Student: The target is the chloroplastic 30S ribosomal protein 3 from Malpighiales, possibly just one domain of it: MEKPRIVLKLIWMHKAIGVALDQVIPGFGTIPLSPYYFWPKEDAWEQLKMLLESKPWISRKQMHILLNQATDVINLWQESKSFSMRASGVWFFGLG

The starting nanobody is: EVQLVESGGGLVQAGGSLRLSCVASGIILRKSWLAWYRQPPGNERDWVATILGDNTSYADSVKGRFTVSRDNAKNTLYLQMNSLEPEDTATYYCWDRNRGIWGQGTLVTVSS

Computed backbone of the complex, before any changes:
């Protein structure tokens, strides 16, 4: 059985970063698996971990990949305090 | 070799205070996403507090009582624990979320 495709979405803001998970449904689009969790108001990584652990169809390998992606983007957000971006619903900002 | 070493655990009376330390060697903690977890006897490991840069977050059960901090010059993560309760009895672990590295743990016992 083909494993589900799950993608990380972001909201990149000056004082917070939001992360959420969607499940990709081939030929249909995406459906939300989670609300947005916001760092630093909460530990967004812990919230994603708890959500992923609550879904028994998600393999530990998939969970590890998604949590590492969340770690990387939140670290990047924390280090990029000099960046200024207009708010949008979904952004990846990894390039300079 | 990369290591995290916790210290500062011990026996303390309820209402007391302890400060835990986690000293890193072989890595620099300055930009790491660091956390404290605890494992009560016979239970699973629970999240306690997280620090990344100047931002911190706490589990509800410890808010207002525990403070996480980092001294970059000493490459050390701290957990200041005040107003300790018997329910805080656990082995406390520091964790580098970026590298997936745990310390060995330090035991905290809070007597009533």

Tutor: All the structures and binding effects here are computed estimates, which experiments would have to confirm.

Student: Numbering sequentially along each chain, the first round is p.Arg97Gly in the binder's CDR3. What happens?

Tutor: Predicted binding is greatly reduced. Arg97 forms salt bridges with the target's Asp43 and Glu46 and rests against its Trp45. Glycine offers neither the charge nor the reach, and the variant has no reliable docked position.

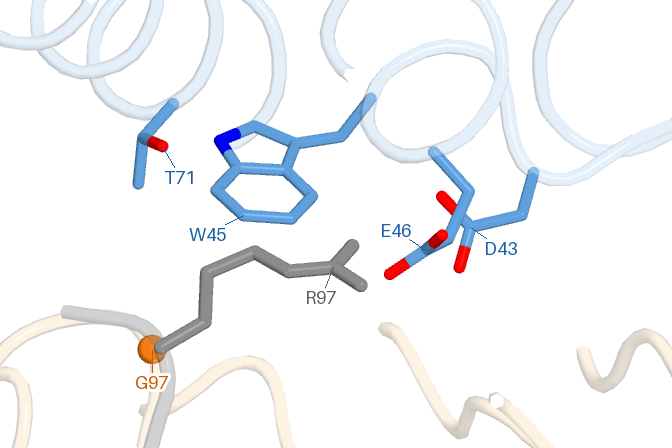
The p.Arg97Gly swap on the earlier pose near target Asp43, Trp45 and Glu46, with the old side chain gray, the new orange and target residues blue. Here and below, any dashes link polar atoms that lie close in one sampled model; the text goes by what most predictions agree on, which may be fewer bonds.

Student: What about p.Leu52Lys/p.Asn55Ser in CDR2?

Tutor: It ranks far lower, with no dependable pose. In the starting design, Leu52 touches target Trp39 and Gln78, while Asn55 lies against Trp39 and Pro40 and hydrogen-bonds to Gln78. A charged lysine may suit that packing poorly, but this round cannot separate the swaps.

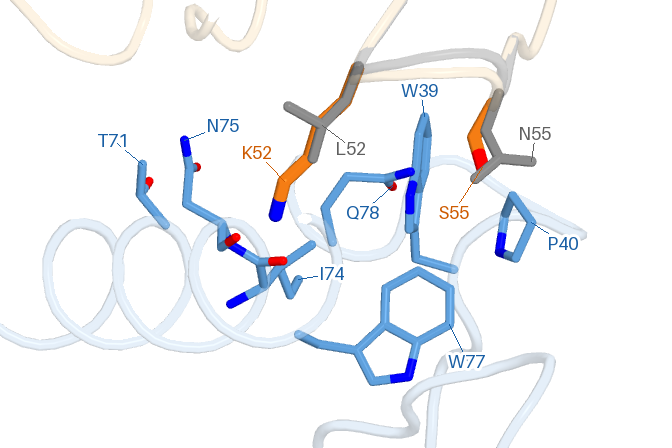
The p.Leu52Lys/p.Asn55Ser swaps on the earlier pose, near target Trp39, Pro40 and Gln78.

Student: And p.Trp33Leu/p.Ser57Gly, in CDR1 and CDR2?

Tutor: Predicted affinity falls sharply. Trp33 sits on a largely hydrophobic target patch of Trp39, Trp45, Thr71 and Ile74, and Ser57 hydrogen-bonds to the backbone of target Asp43. Both side chains shrink, and either loss could explain why no convincing complex emerges.

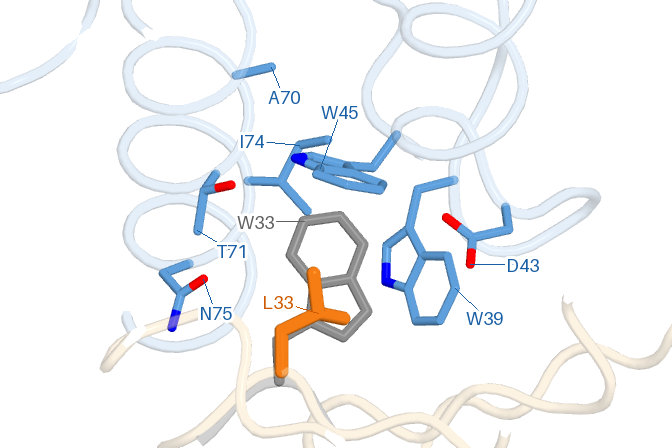
The p.Trp33Leu swap on the earlier pose, near target Trp39, Trp45, Thr71 and Ile74.

Student: How does p.Asn98Ser in CDR3 fare?

Tutor: It is predicted to be deleterious. Serine keeps asparagine's hydrogen bond to target Asn75, so the local contact doesn't explain the drop. Elsewhere, binder Trp33 loses touch with target Trp39, which may reflect a shift in how the nanobody sits.

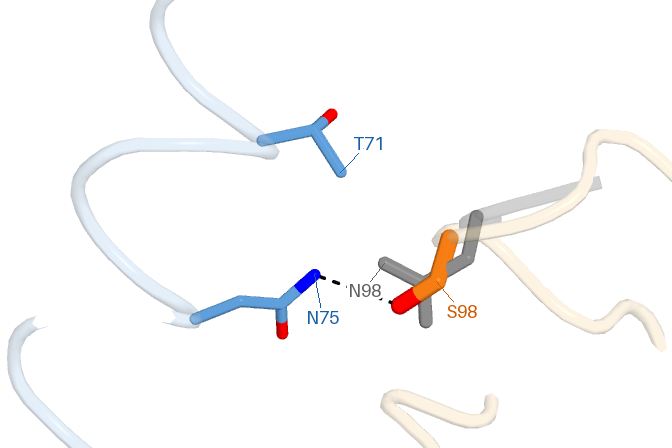
The p.Asn98Ser swap beside target Thr71 and Asn75.

Student: What comes of p.Leu52Gly/p.Asn55Asp?

Tutor: The pair is predicted to bind much more weakly, and its placement is uncertain. Glycine removes the side chain that met target Trp39 and Gln78. Aspartate has asparagine's shape, but adds a negative charge and cannot donate a side-chain hydrogen bond. Either could disturb this edge of the site.

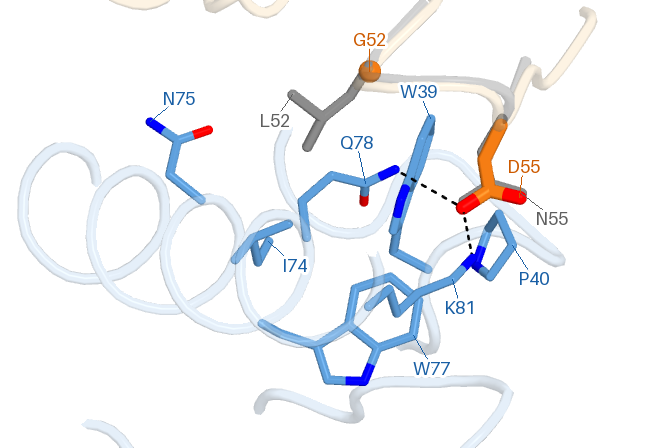
The p.Leu52Gly/p.Asn55Asp swaps near target Trp39, Pro40 and Gln78.

Student: And p.Trp33Lys alone?

Tutor: It ranks much lower, without a trustworthy pose. Lysine trades a broad ring for a flexible chain with a charged tip. The patch around target Trp39, Trp45 and Ile74 probably offers little to repay burying that charge.

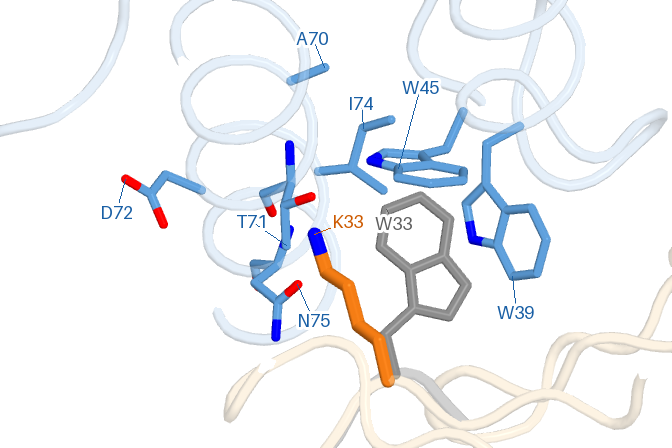
The p.Trp33Lys swap on the earlier pose, near target Trp39, Trp45 and Ile74.

Student: What does p.Ser57Pro do in CDR2?

Tutor: Predicted binding is improved, making this the current lead. The hydrogen bond to the backbone of target Asp43 goes, but proline still touches that residue and adds Trp39 and Glu42. Its ring may fit the surface more fully, and it may also stiffen the binder's backbone.

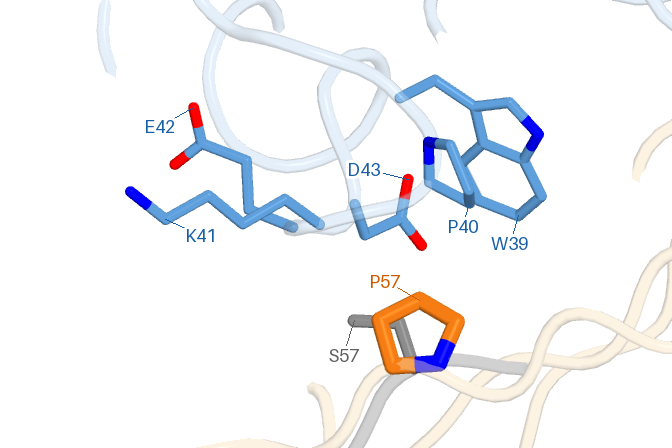
The p.Ser57Pro swap beside target Trp39, Glu42 and Asp43.

Student: From there, what about p.Pro57Ser/p.Asn98Arg?

Tutor: The variant ranks far below the current lead. Ser57 regains its bond to the target's Asp43 backbone but gives up Trp39, as does binder Trp33. Asn98 only grazes target Thr71 and Asn75 in the lead, whereas Arg98 forms a salt bridge with Asp72. That new charge pair apparently fails to offset the lost packing.

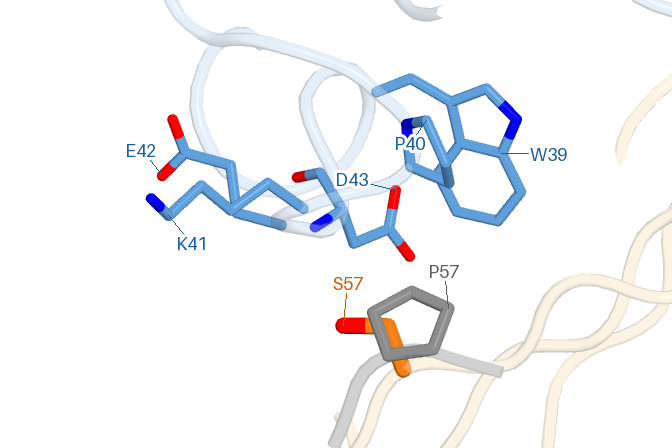
The p.Pro57Ser swap beside target Trp39, Glu42 and Asp43.

Student: How about p.Trp33Phe?

Tutor: Predicted affinity rises, and Phe33 joins Pro57 in the current lead. Like tryptophan, it meets target Trp39, Trp45, Thr71 and Ile74, and binder Leu52 now reaches Ile74 too. The smaller aromatic ring may cover the patch while letting its neighbour settle closer.

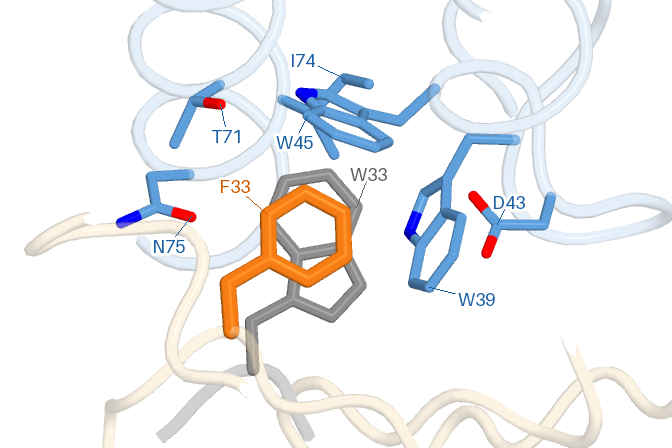
The p.Trp33Phe swap among target Trp39, Trp45, Thr71 and Ile74.

Student: And p.Phe33Leu on that design?

Tutor: It is predicted to be strongly deleterious, and the binder finds no well-defined position. Leucine is hydrophobic too, but smaller and branched. This suggests that the hollow by target Trp39 and Trp45 prefers the flat face of a ring.

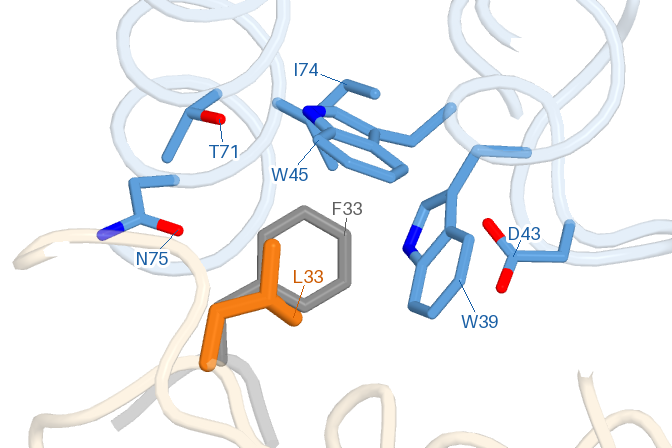
The p.Phe33Leu swap on the earlier pose, near target Trp39, Trp45 and Ile74.

Student: What happens with p.Asn98Thr/p.Gly100Trp in CDR3?

Tutor: The pair is predicted to be beneficial, and both swaps enter the current lead. Thr98, like asparagine, only brushes target Thr71 and Asn75. Gly100 had no lasting contact, but Trp100 lies against target Trp45, His64 and Leu67 and hydrogen-bonds to Asn68. That added surface is a plausible cause, although neither swap is tested alone.

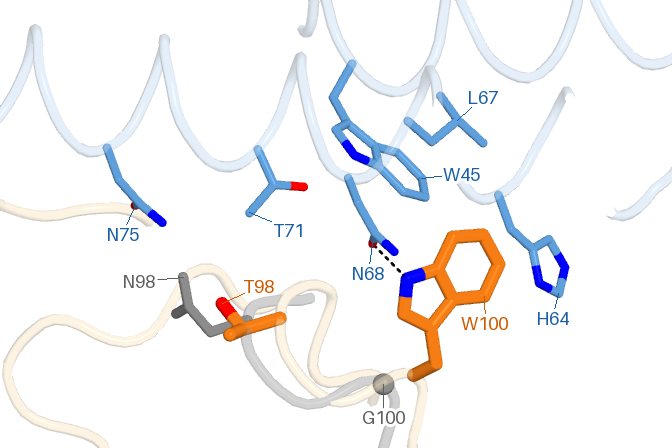
The p.Asn98Thr/p.Gly100Trp swaps near target Trp45, His64, Leu67, Asn68, Thr71 and Asn75.

Student: What about p.Asn55Ser/p.Pro57Ser?

Tutor: Predicted binding is essentially unchanged, so the current lead stays. Ser55 keeps asparagine's contacts with target Trp39, Pro40 and Gln78 and adds a hydrogen bond to Lys81. Ser57 trades packing on Trp39 and Glu42 for the bond to the Asp43 backbone, while binder Leu52 picks up target Asn75. Gains and losses may cancel.

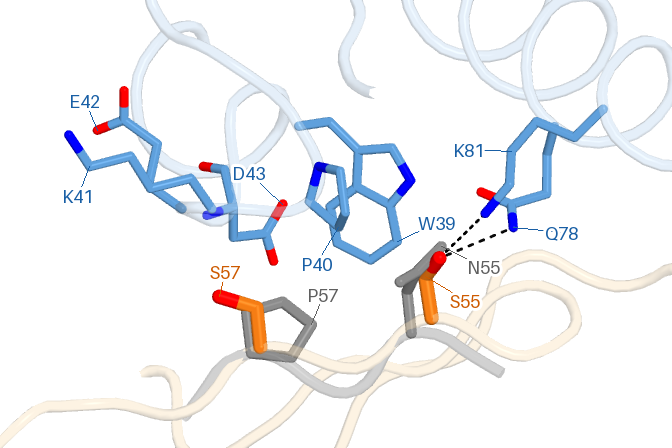
The p.Asn55Ser/p.Pro57Ser swaps near target Trp39, Asp43, Gln78 and Lys81.

Student: And p.Phe33Glu/p.Leu52Phe?

Tutor: Predicted affinity drops steeply, with no credible pose. Glutamate puts a negative charge where Phe33 covered the hydrophobic patch, near the target's own acidic Asp43. Phenylalanine at 52 could also crowd the space leucine fills by target Trp39, Ile74 and Gln78. Their separate effects are unknown.

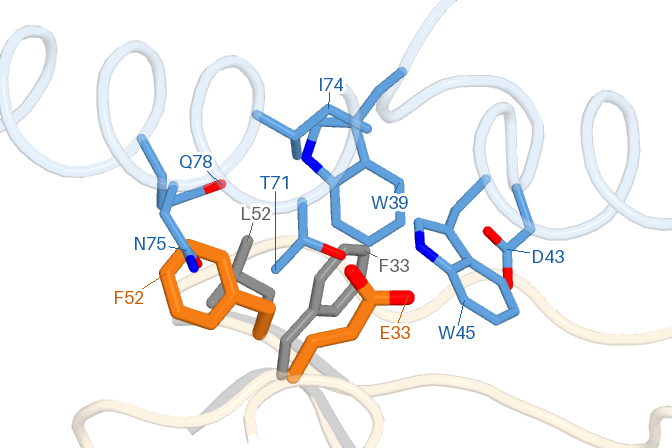
The p.Phe33Glu/p.Leu52Phe swaps on the earlier pose, near target Trp39, Asp43, Ile74 and Gln78.

Student: How does p.Arg97Trp do?

Tutor: It is predicted to bind far more weakly, and no settled complex results. Tryptophan has bulk, but cannot replace arginine's salt bridges to target Asp43 and Glu46. With both a tiny and a large uncharged residue faring badly here, positive charge looks important.

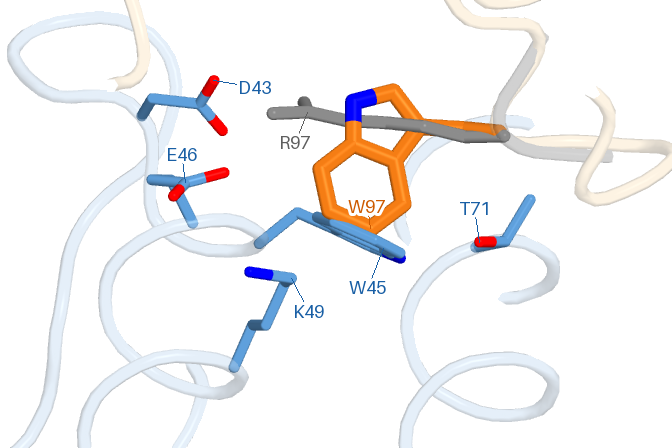
The p.Arg97Trp swap on the earlier pose, near target Asp43, Trp45 and Glu46.

Student: What does p.Phe33Leu do now that the current lead carries Thr98 and Trp100?

Tutor: It ranks lower, though by less than before. This time the binder stays docked, with Leu33 touching target Trp39, Trp45 and Thr71 but missing Ile74. The wider CDR3 contact may help hold it in place, yet the ring still seems the better fit.

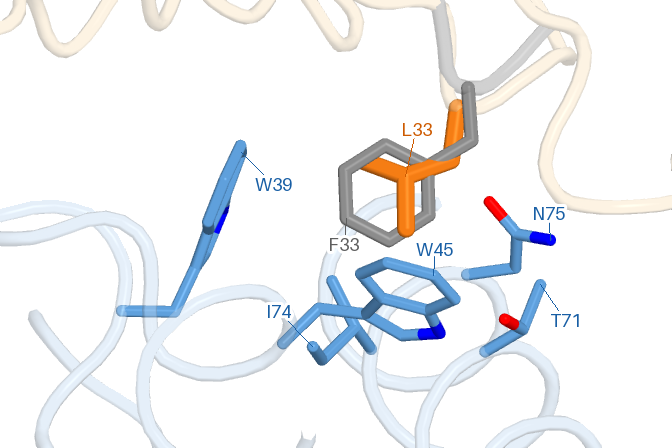
The p.Phe33Leu swap among target Trp39, Trp45, Thr71 and Ile74.

Student: What about p.Asn55Tyr/p.Trp100Ile?

Tutor: Predicted binding is heavily reduced. Tyr55 spreads over target Trp39, Pro40, Trp77, Gln78 and Lys81, but lacks the hydrogen bond to Gln78. Ile100 holds none of tryptophan's contacts with target Trp45, His64, Leu67 and Asn68, and binder Leu52 slips off Ile74. The extra packing at 55 seemingly cannot repay these losses.

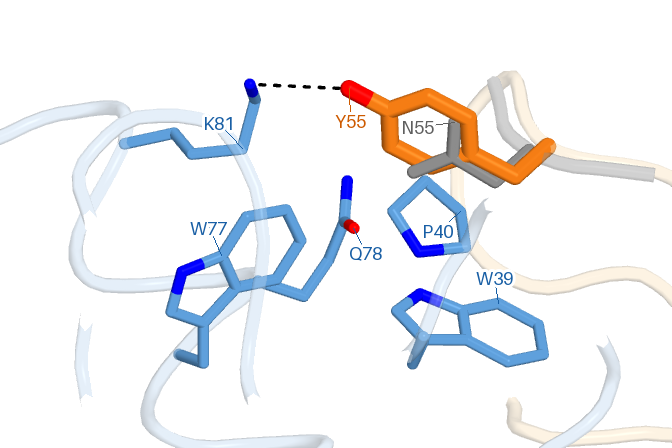
The p.Asn55Tyr swap near target Trp39, Pro40, Trp77, Gln78 and Lys81.

Student: And p.Asn55Leu?

Tutor: The swap is predicted to be deleterious. Leucine is about asparagine's size and still rests on target Trp39 and Pro40, but cannot hydrogen-bond to Gln78. Serine kept that bond in the neutral round, so a polar group probably matters here.

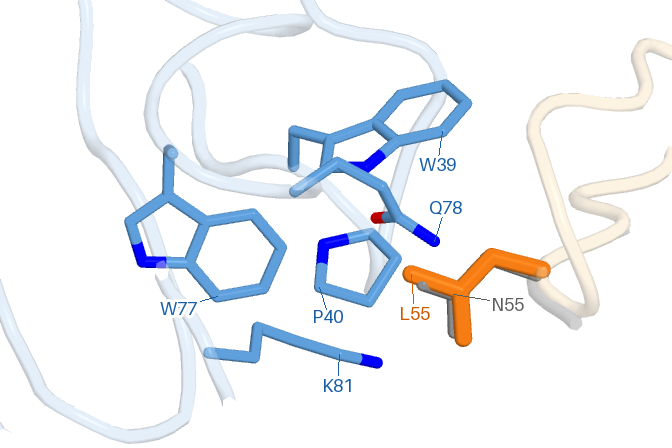
The p.Asn55Leu swap near target Trp39, Pro40 and Gln78.

Student: Which design comes out best overall?

Tutor: The one carrying p.Trp33Phe/p.Ser57Pro/p.Asn98Thr/p.Gly100Trp, which ranks far higher than the start and has a confidently predicted interface. Its sequence is: EVQLVESGGGLVQAGGSLRLSCVASGIILRKSFLAWYRQPPGNERDWVATILGDNTPYADSVKGRFTVSRDNAKNTLYLQMNSLEPEDTATYYCWDRTRWIWGQGTLVTVSS

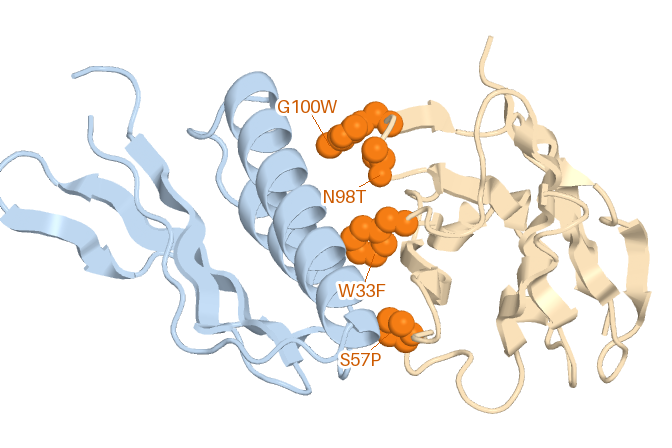
The whole final complex, with the target pale blue, the binder pale orange and the side chains that differ from the start as orange spheres.

Student: So what does this target want from a binder?

Tutor: The predictions favor an aromatic ring at binder position 33, with phenylalanine ahead of tryptophan, on the patch formed by target Trp39, Trp45, Thr71 and Ile74. They also favor arginine at 97, facing the acidic Asp43 and Glu46. Binder Tyr37, Trp47 and Thr50 hydrogen-bond to that same acidic pair, though they are never varied.

Around this core, they favor a small hydrogen-bonding residue at 55 for target Gln78, and tryptophan at 100 to reach Trp45, His64, Leu67 and Asn68. Trp100 arrives together with Thr98, which has little contact of its own. Proline at 57 adds packing on target Trp39, although serine is tolerated alongside Ser55. Leucine at 52 is worth keeping, with the caveat that it only ever changes in pairs.

The predictions argue against a charged residue or leucine at 33, removing the charge at 97, giving up the hydrogen bond at 55, and stripping away packing on the target's Trp39.